# A nanobody against a Fis family transcriptional regulator

The target is a Fis family transcriptional regulator from Salinimonas, possibly a single domain of it.

Target sequence: MNKTFQKREKALVAALTRACETAKSWDSGFLWLTHTVRHNDFPDSLVITCVFSLDAELVAVKEQGIDKKLCVLIQKQMNDSGLVVKNVQRHMRMDSEESCLREDAGNWEKRLNKQCF

Starting nanobody, numbered sequentially along the chain: QVQLQESGGGLVQPGGSLRLSCAASGDISGMDIVGWYRQAPGHQRELVAVKKNGLSGGYTESVKGRFTISRDNARKMVYLQMNSLKPEDTAVYYCNALLLLGYLSPRGRYDYWGQGTQVTVSS

Predicted structure:
């Protein structure tokens, strides 16, 4: 990975780590988040996956505005790291541990690879 | 590394109650989530209940209002109170603790599982 890609990856990790730690404190069912990206196709290939415990929590995300709250948080953290990504919402996916267990036997590496390709 | 051991399973009539206990070999106060899963014969393991430190418990729809998860970090215990039991609750119940370290990739995720305790609801 070239030095420009390494710098961007470090900035992504820092921004998304701060967003994740903030969101974990919410009483919402949010557990963790991660990203995938092809740095030669940034930002179009960027996917941010936000993971909740239960399928029912995914339904409530939109009803309670948790998706907007996550989007605002992530956009702020990325801006603070100097990352220029318009409309972070287009890059976000919502998922659950229940769905991964049912569909992919809890294998997040397999599941995340399917979502990015 | 933490080892988990479940107890409190058994045979109970429909409408009855059981309390499952899960003893941890070490400190669980740093675990992001504790939870209970179950697996009936011929079915995939399913999530039953989850509990983050100091926050509300979450429950799959089929048990909501009947089951209550709790955790006692000082005693290194996780509990599942099961009320109004139904035959469809028959399964092996597994205790789980989840630790998320560092930047959250699959490699920074650690699940710890117990060996399971059988719950049978039958008349």
């Amino acid at each position: 990975m070239n030095k420009t890609f390494q710098k961007r990856e470090k900035a992504l990790v820092a921004a998304l780590t701060r967003a994740c730690e903030t969101a974990k404190s919410w009483d919402s069912g949010f557990l963790w988040l991660t990203h995938t990206v092809r740095h030669n196709d940034f930002p179009d290939s960027l996917v941010i996956t936000c993971v909740f415990s239960l399928d029912a929590e995914l339904v409530a995300v939109k009803e309670q505005g948790i998706d907007k709250k996550l989007c605002v948080l992530i956009q702020k953290q990325m801006n603070d790291s100097g990352l220029v990504v318009k409309n972070v919402q287009r890059h976000m996916r919502m998922d659950s541990e229940e769905s991964c267990l049912r569909e992919d036997a809890g294998n997040w590496e397999k599941r995340l690879n399917k979502q990015c390709f | 590394q933490v080892q988990l051991q479940e107890s409190g399973g058994g045979l109970v009539q429909p409408g009855g109650s059981l309390r499952l206990s899960c003893a941890a070999s070490g400190d669980i106060s740093g675990m992001d989530i504790v939870g209970w899963y179950r697996q009936a014969p011929g079915h995939q393991r399913e999530l039953v209940a989850v509990k983050k430190n100091g926050l509300s418990g979450g429950y799959t729809e089929s048990v909501k209002g009947r089951f209550t998860i709790s955790r006692d970090n000082a005693r290194k215990m996780v509990y599942l109170q099961m009320n109004s039991l139904k035959p469809e609750d028959t399964a092996v119940y597994y205790c789980n603790a989840l630790l998320l370290l560092g930047y959250l990739s699959p490699r920074g995720r650690y699940d710890y599982w117990g060996q399971g305790t059988q719950v049978t609801v039958s008349s």

All structures here, and all verdicts on whether a change strengthens, weakens or maintains binding, come from computation rather than measurement.

## The CDR loops and the target's strands

Round 1 makes two CDR3 mutations in the starting design, the first baseline: L100A and R107K. Leu100 rests on target Trp32, while Arg107 has no lasting partner. Predicted binding is weaker. Ala100 loses the tryptophan and the nanobody's Asp32 loses its salt bridge to target Lys24. Lys107 pairs with target Glu109 and new backbone hydrogen bonds reach target Leu33, but these apparently do not compensate.

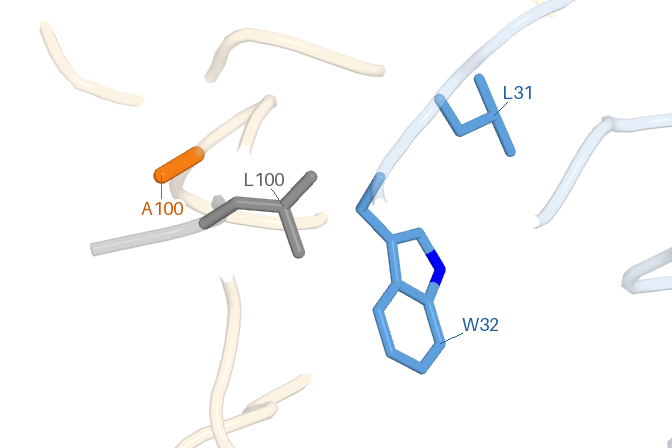
L100A beside target Leu31 and Trp32, with the old side chain gray, the new one orange and target residues blue. The close-ups each come from a single predicted structure, whose polar contacts are dashed; the text goes by what most predictions agree on, which may be fewer bonds.

Round 2 combines K52F and Y103M. In CDR2, Lys52 hydrogen-bonds to the backbone of target Lys24, Trp26 and Phe30. In CDR3, Tyr103 nestles against target Val13, Leu16, Thr17 and Thr34 and hydrogen-bonds to target His35. The pair is predicted to be severely damaging, and no reliable complex emerges. Neither replacement side chain can donate a hydrogen bond, so two anchors probably fail together.

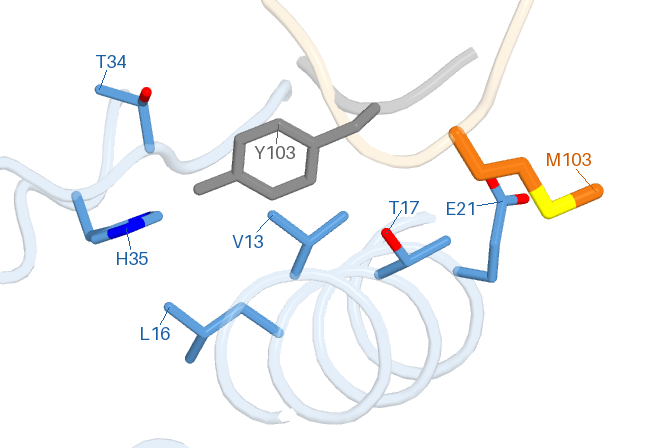
Y103M laid onto the baseline pose, near target Val13, Leu16, Thr17 and His35.

Round 3 tries D32W in CDR1 and G58Q in CDR2. Asp32 forms the salt bridge to target Lys24, and Gly58 grazes target Leu54. Predicted affinity is about unchanged, and the baseline stays. Trp32 of the nanobody finds no stable partner, while Gln58 meets target Gly29. Either the salt bridge is dispensable or the new contact offsets its loss.

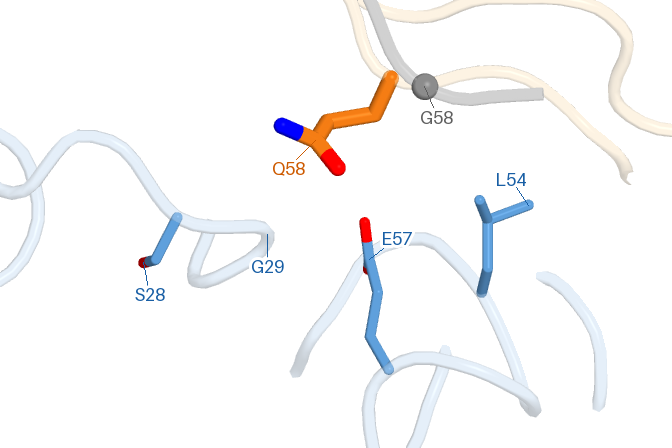
G58Q near target Ser28, Gly29, Leu54 and Glu57.

## The tip of CDR3

Round 4 introduces M31I, L104G and S105G. Met31 in CDR1 makes no regular contact. Leu104 lies against target Cys20 and Trp32, its backbone hydrogen-bonding to target Thr34, which Ser105 skims. The combination is predicted to be advantageous and becomes the baseline. Ile31 remains unengaged, and the glycines only brush target Trp32, Leu33 and Thr34. Glycine's flexibility may let the loop seat Tyr103 better, though no single mutation can be credited.

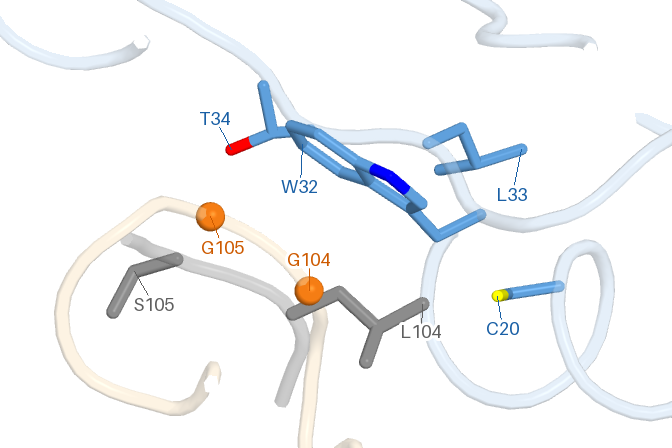
L104G and S105G beside target Cys20, Trp32, Leu33 and Thr34.

Round 5 brings I33L, Y103G and G104L. Ile33 in CDR1 contacts target Leu31, Tyr103 sits between the target's helix and strand, and Gly104 skims that strand. Predicted affinity decreases. The nanobody's Leu33 keeps its predecessor's contact, and Leu104 takes over much of the vacated tyrosine site, meeting target Val13, Leu16, Thr17 and Leu33. Leucine cannot reproduce the hydrogen bonds to target His35, a likely part of the cost.

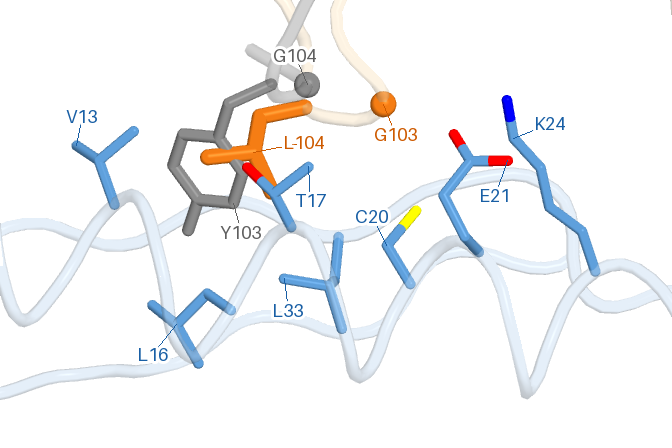
Y103G and G104L near target Val13, Leu16, Thr17 and Leu33.

Round 6 applies L100Y, G105D and R109S. Leu100 covers target Trp32, Gly105 lies lightly along the same strand, and Arg109 forms a salt bridge with target Glu97 while leaning on target Trp108. The variant is far inferior by the score, with no dependable docking. Added bulk at 100, a carboxylate at 105 and the missing positive charge at 109 could each contribute.

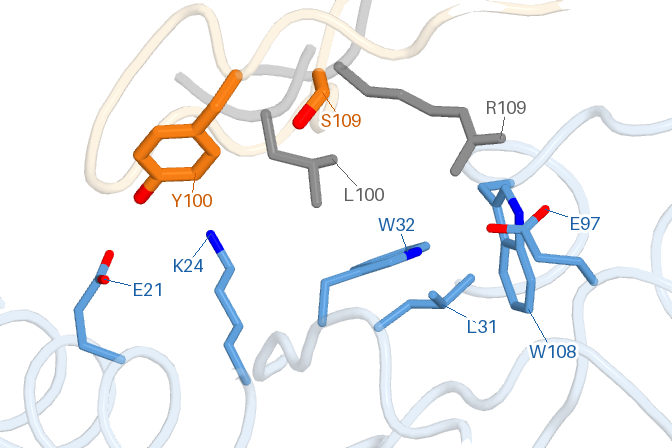
L100Y and R109S laid onto the baseline pose, near target Trp32, Glu97 and Trp108.

## CDR2 and the region around target Glu97

Round 7 tests I33V, L55G and L101P. Ile33 contacts target Leu31, Leu55 in CDR2 rests against target Asp27, and Leu101 in CDR3 is unengaged. The set is predicted to be tolerated, without displacing the baseline. Val33 has only a faint contact, and Gly55 and Pro101 have no steady ones, suggesting that the original side chains contribute little.

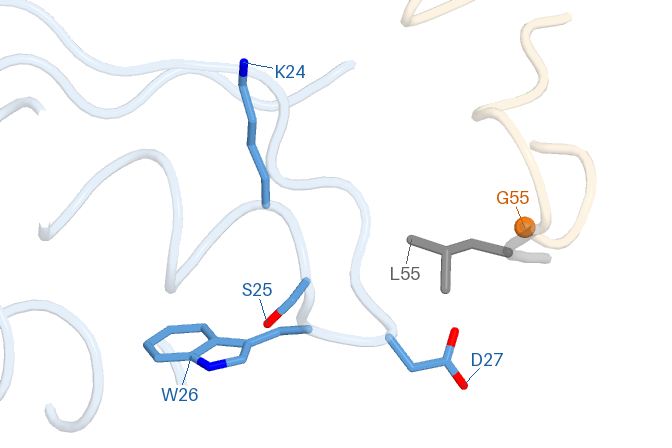
L55G beside target Lys24, Ser25, Trp26 and Asp27.

Round 8 makes V50H, G104N and G105E. Val50 in CDR2 just reaches target Ser53, and both glycines skim the target strand. The mutations are predicted to destabilize the complex. His50 hydrogen-bonds to target Glu57, Asn104 bonds to target Thr34, and Glu105 meets target Trp32. However, the nanobody's Leu47, Lys52 and Pro106 each lose packing, so the larger side chains may nudge the wider interface out of place.

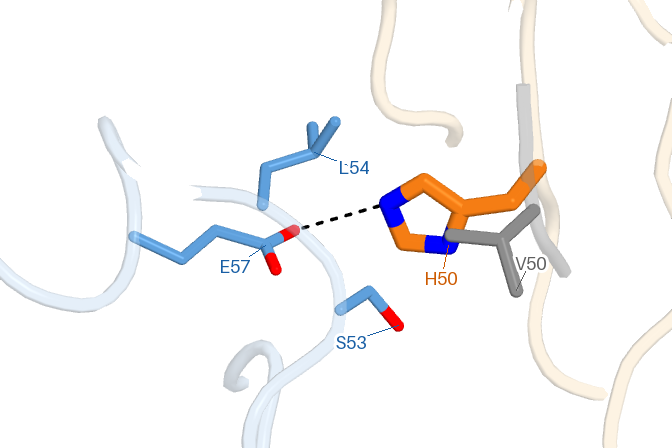
V50H near target Ser53, Leu54 and Glu57.

Round 9 pairs Y59F with R109N. Tyr59 in CDR2 grazes target Leu54, while Arg109 engages target Glu97 and Trp108. Predicted binding is much weaker, and the model cannot place the nanobody with confidence. As in round 6, position 109 becomes short and neutral, which makes the loss of arginine the likelier cause.

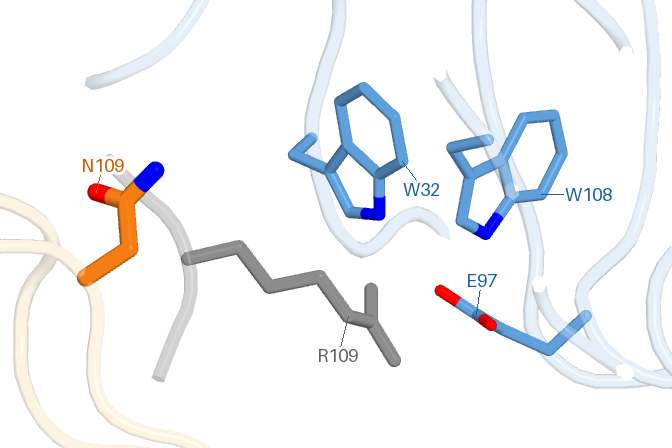
R109N laid onto the baseline pose, with target Trp32, Glu97 and Trp108.

Round 10 uses G104L and R109K, altering the glycine beside the target strand and the arginine paired with target Glu97. This design is inferior by the score. Leu104 only brushes target Thr34, while Lys109 keeps the salt bridge and lies against target Trp32 instead of Trp108. Leucine may stiffen the loop, or lysine may imperfectly replace arginine's broad, flat guanidinium group.

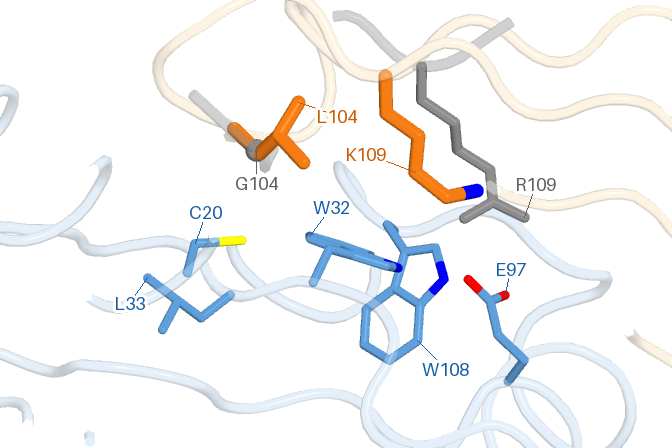
R109K and G104L among target Cys20, Trp32, Leu33, Glu97 and Trp108.

Round 11 combines V50F, R107Y and R109K. Val50 lightly touches target Ser53, Arg107 is unengaged, and Arg109 pairs with target Glu97. Predicted affinity falls sharply. Phe50 spreads over target Ser53, Leu54 and Glu57, Tyr107 hydrogen-bonds to target Glu109, and Lys109 retains the salt bridge. Framework Thr60 loses its hydrogen bond to target Glu98, hinting that a ring at 50 again disturbs its neighbors.

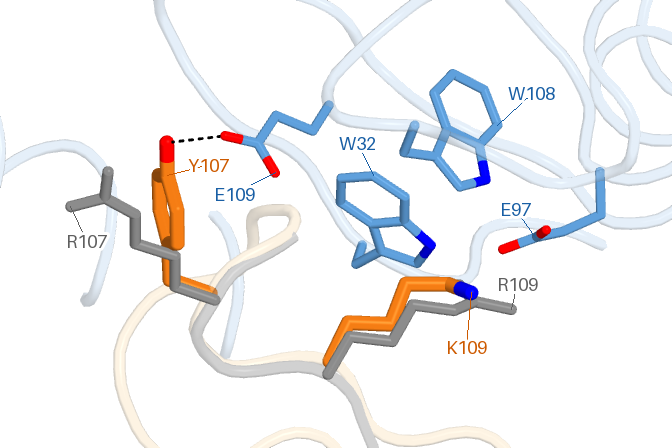
R109K and R107Y near target Trp32, Glu97, Trp108 and Glu109.

## Around target Leu31 and Trp32

Round 12 introduces I33A and L99R. Ile33 presses against target Leu31, and Leu99 in CDR3 has no consistent partner. Predicted binding is stronger, and both mutations enter the baseline. Ala33 only grazes target Leu31, Arg99 stays unengaged, and Lys52 loses its bond to target Trp26. The contacts do not explain the gain.

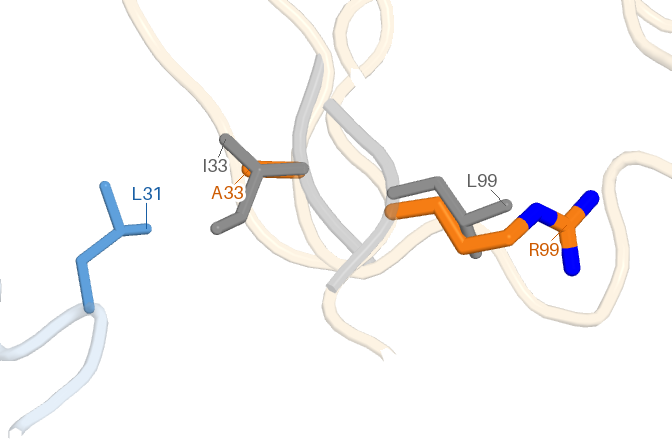
I33A and L99R with target Leu31.

Round 13 makes G104L, G105N and R109V, replacing both glycines along the target strand and the partner of target Glu97. The trio is predicted to be highly damaging. Leu104 finds no lasting contact, Asn105 hydrogen-bonds to target Glu9, and Val109 meets target Trp32 but cannot form a salt bridge. The nanobody's Pro106 leaves target Glu109 and Leu112, suggesting a displaced CDR3.

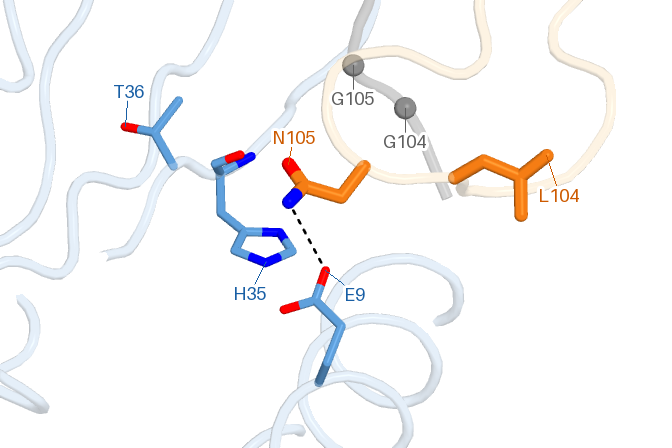
G104L and G105N near target Glu9, His35 and Thr36, with the baseline nanobody laid onto the new pose.

Round 14 tries S56G, G102H and R109K. Ser56 in CDR2 hydrogen-bonds to target Asp27, Gly102 in CDR3 skims target Glu21 and Lys24, and Arg109 pairs with target Glu97. Predicted affinity drops. Gly56 gives up the hydrogen bonds, His102 gains nothing, and Lys109 preserves the salt bridge. The lost bonds may matter, though lysine at 109 has also accompanied earlier declines.

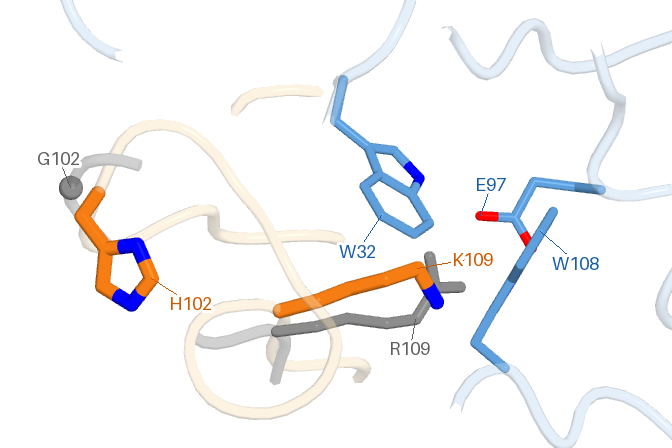
R109K and G102H with target Trp32, Glu97 and Trp108.

Round 15 applies A33R, N53S and G104S. Ala33 and Gly104 lightly touch the target strand, and Asn53 in CDR2 is unengaged. The score is essentially level, so the baseline holds. Arg33 contacts target Leu31, hydrogen-bonds to target Ser53 and pairs with target Glu97, while neither new serine engages. Burying a long, charged side chain may cost as much as these contacts return.

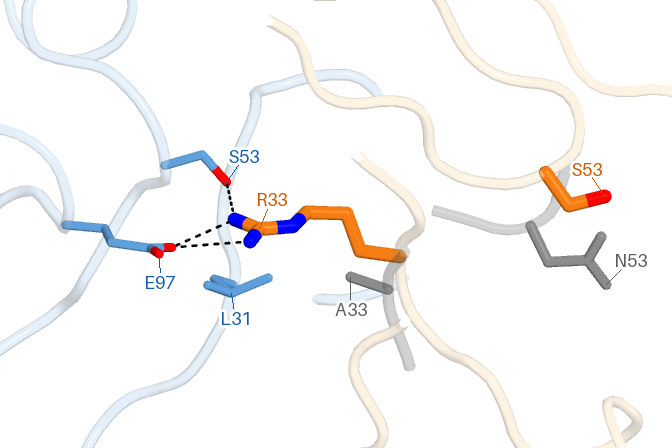
A33R and N53S near target Leu31, Ser53 and Glu97.

## Target Lys24 and the neighboring loop

Round 16 combines L55K, Y59F and L100D. Leu55 rests on target Asp27, Tyr59 grazes target Leu54, and Leu100 covers target Trp32. The changes are predicted to destabilize the complex. Lys55 bonds to target Asp27 through its backbone, and Phe59 behaves like the tyrosine. Asp100 trades the tryptophan for a salt bridge with target Lys24, while Lys52 exchanges its backbone partners for target Gly29. The new charge pair seems a poor substitute for hydrophobic packing.

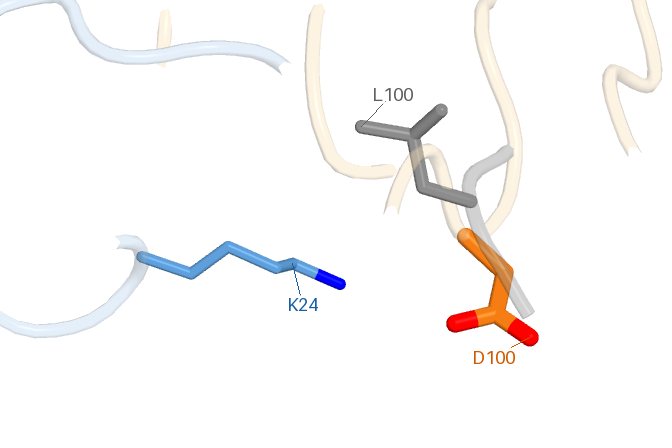
L100D beside target Lys24, with the baseline nanobody laid onto the new pose.

Round 17 tests D32Y and K52N. Asp32 pairs with target Lys24, and Lys52 bonds to the backbone of target Lys24 and Phe30 while touching target Leu31. Predicted binding weakens. Tyr32 settles against target Lys24 and Leu31 and hydrogen-bonds to the backbone of target Phe30, which Asn52 hardly reaches. Since an aromatic at 32 was tolerated in round 3, shortening Lys52 is the likelier problem.

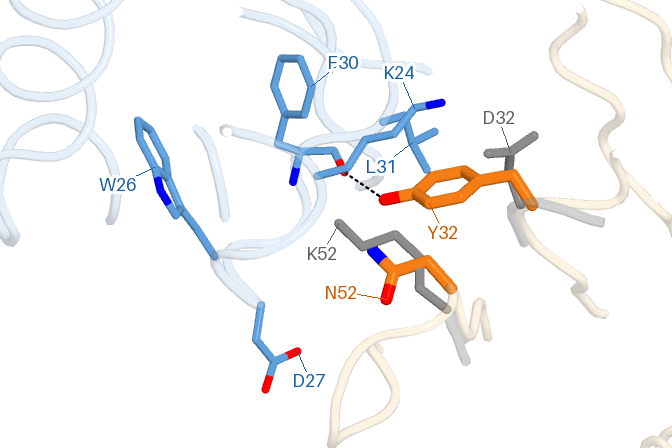
K52N and D32Y near target Lys24, Trp26, Asp27, Phe30 and Leu31.

Round 18 makes V50I and G104P. Val50 now sits against target Ser53, and Gly104 skims the target strand. The pair is predicted to be tolerated, and the baseline is retained. Ile50 contacts target Leu31, Pro104 meets target Cys20, and Lys52 regains its bond to target Trp26. Because rigid proline is accepted, compactness may matter more than flexibility at 104.

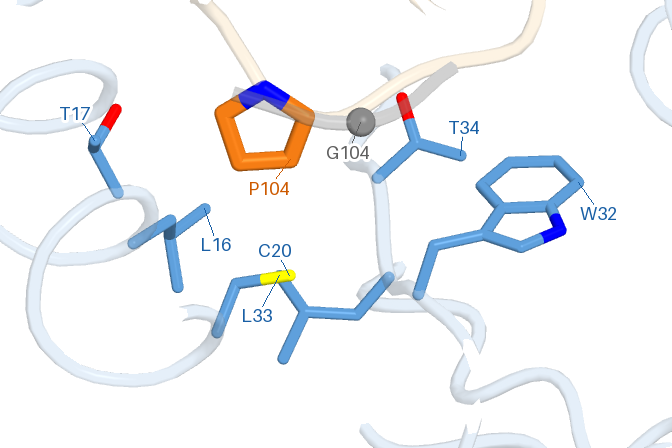
G104P near target Leu16, Thr17, Cys20 and Trp32.

Round 19 brings L98M, L100Q and R107D, all in CDR3. Leu98 and Leu100 cover target Leu31 and Trp32 respectively, and Arg107 grazes target Glu109. The variant scores as inferior. Met98 and Gln100 make only glancing contacts, and Asp107 makes no steady one. Looser hydrophobic packing, and perhaps repulsion from target Glu109, could account for this.

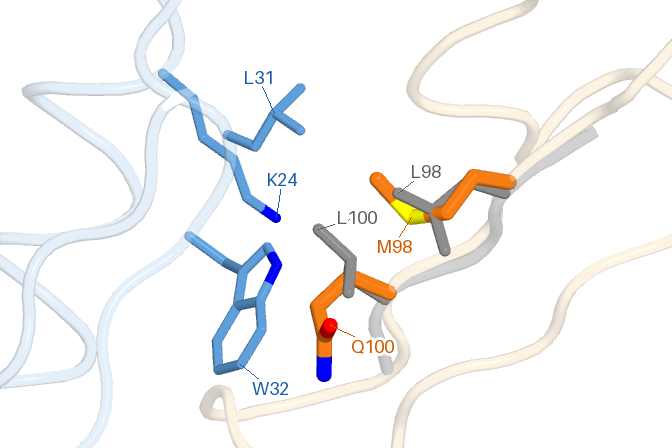
L100Q and L98M beside target Lys24, Leu31 and Trp32.

## What the target wants

The best design is the round 12 baseline, carrying M31I, I33A, L99R, L104G and S105G. It has a confidently modelled interface and far stronger predicted binding than the start.

Final sequence: QVQLQESGGGLVQPGGSLRLSCAASGDISGIDAVGWYRQAPGHQRELVAVKKNGLSGGYTESVKGRFTISRDNARKMVYLQMNSLKPEDTAVYYCNALRLLGYGGPRGRYDYWGQGTQVTVSS

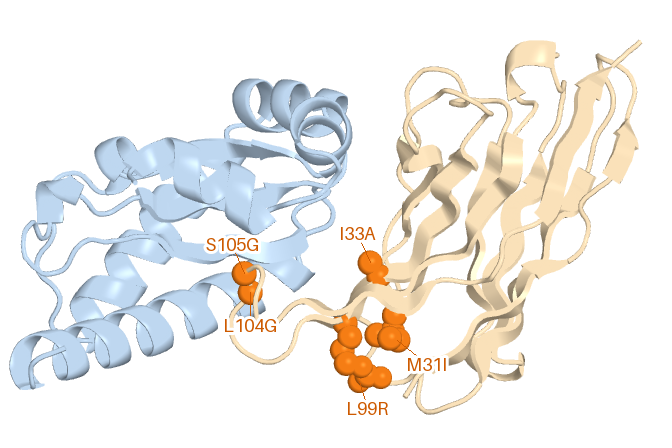
The final complex, with the target pale blue, the nanobody pale orange and the side chains that differ from the start as orange spheres.

The predictions favor four main anchors. Tyrosine at 103 fits against target Val13, Leu16 and Thr17 and hydrogen-bonds to His35. Leucine at 100 covers target Trp32, arginine at 109 pairs with target Glu97, and lysine at 52 reaches the backbone of target Lys24 and Phe30. Every variant replacing one of them fares worse, although each carries other mutations too.

Supporting contacts come from Leu98 on target Leu31, Pro106 on target Trp108, Glu109 and Leu112, and Ser56 bonded to target Asp27. The framework contributes as well, with Tyr37 on target Leu101 and both Leu47 and Thr60 at target Glu98.

Around these anchors, the predictions favor a compact residue at 104, glycine at 105 and valine or isoleucine at 50. Alanine serves at 33, although larger residues can fit there. They disfavor rings at 50, leucine at 104, larger polar residues at 105, polar residues at 100 and, most strongly, uncharged residues at 109. Added contacts repeatedly fail to improve predicted affinity, while both gains come with smaller side chains at the interface and the anchors left in place.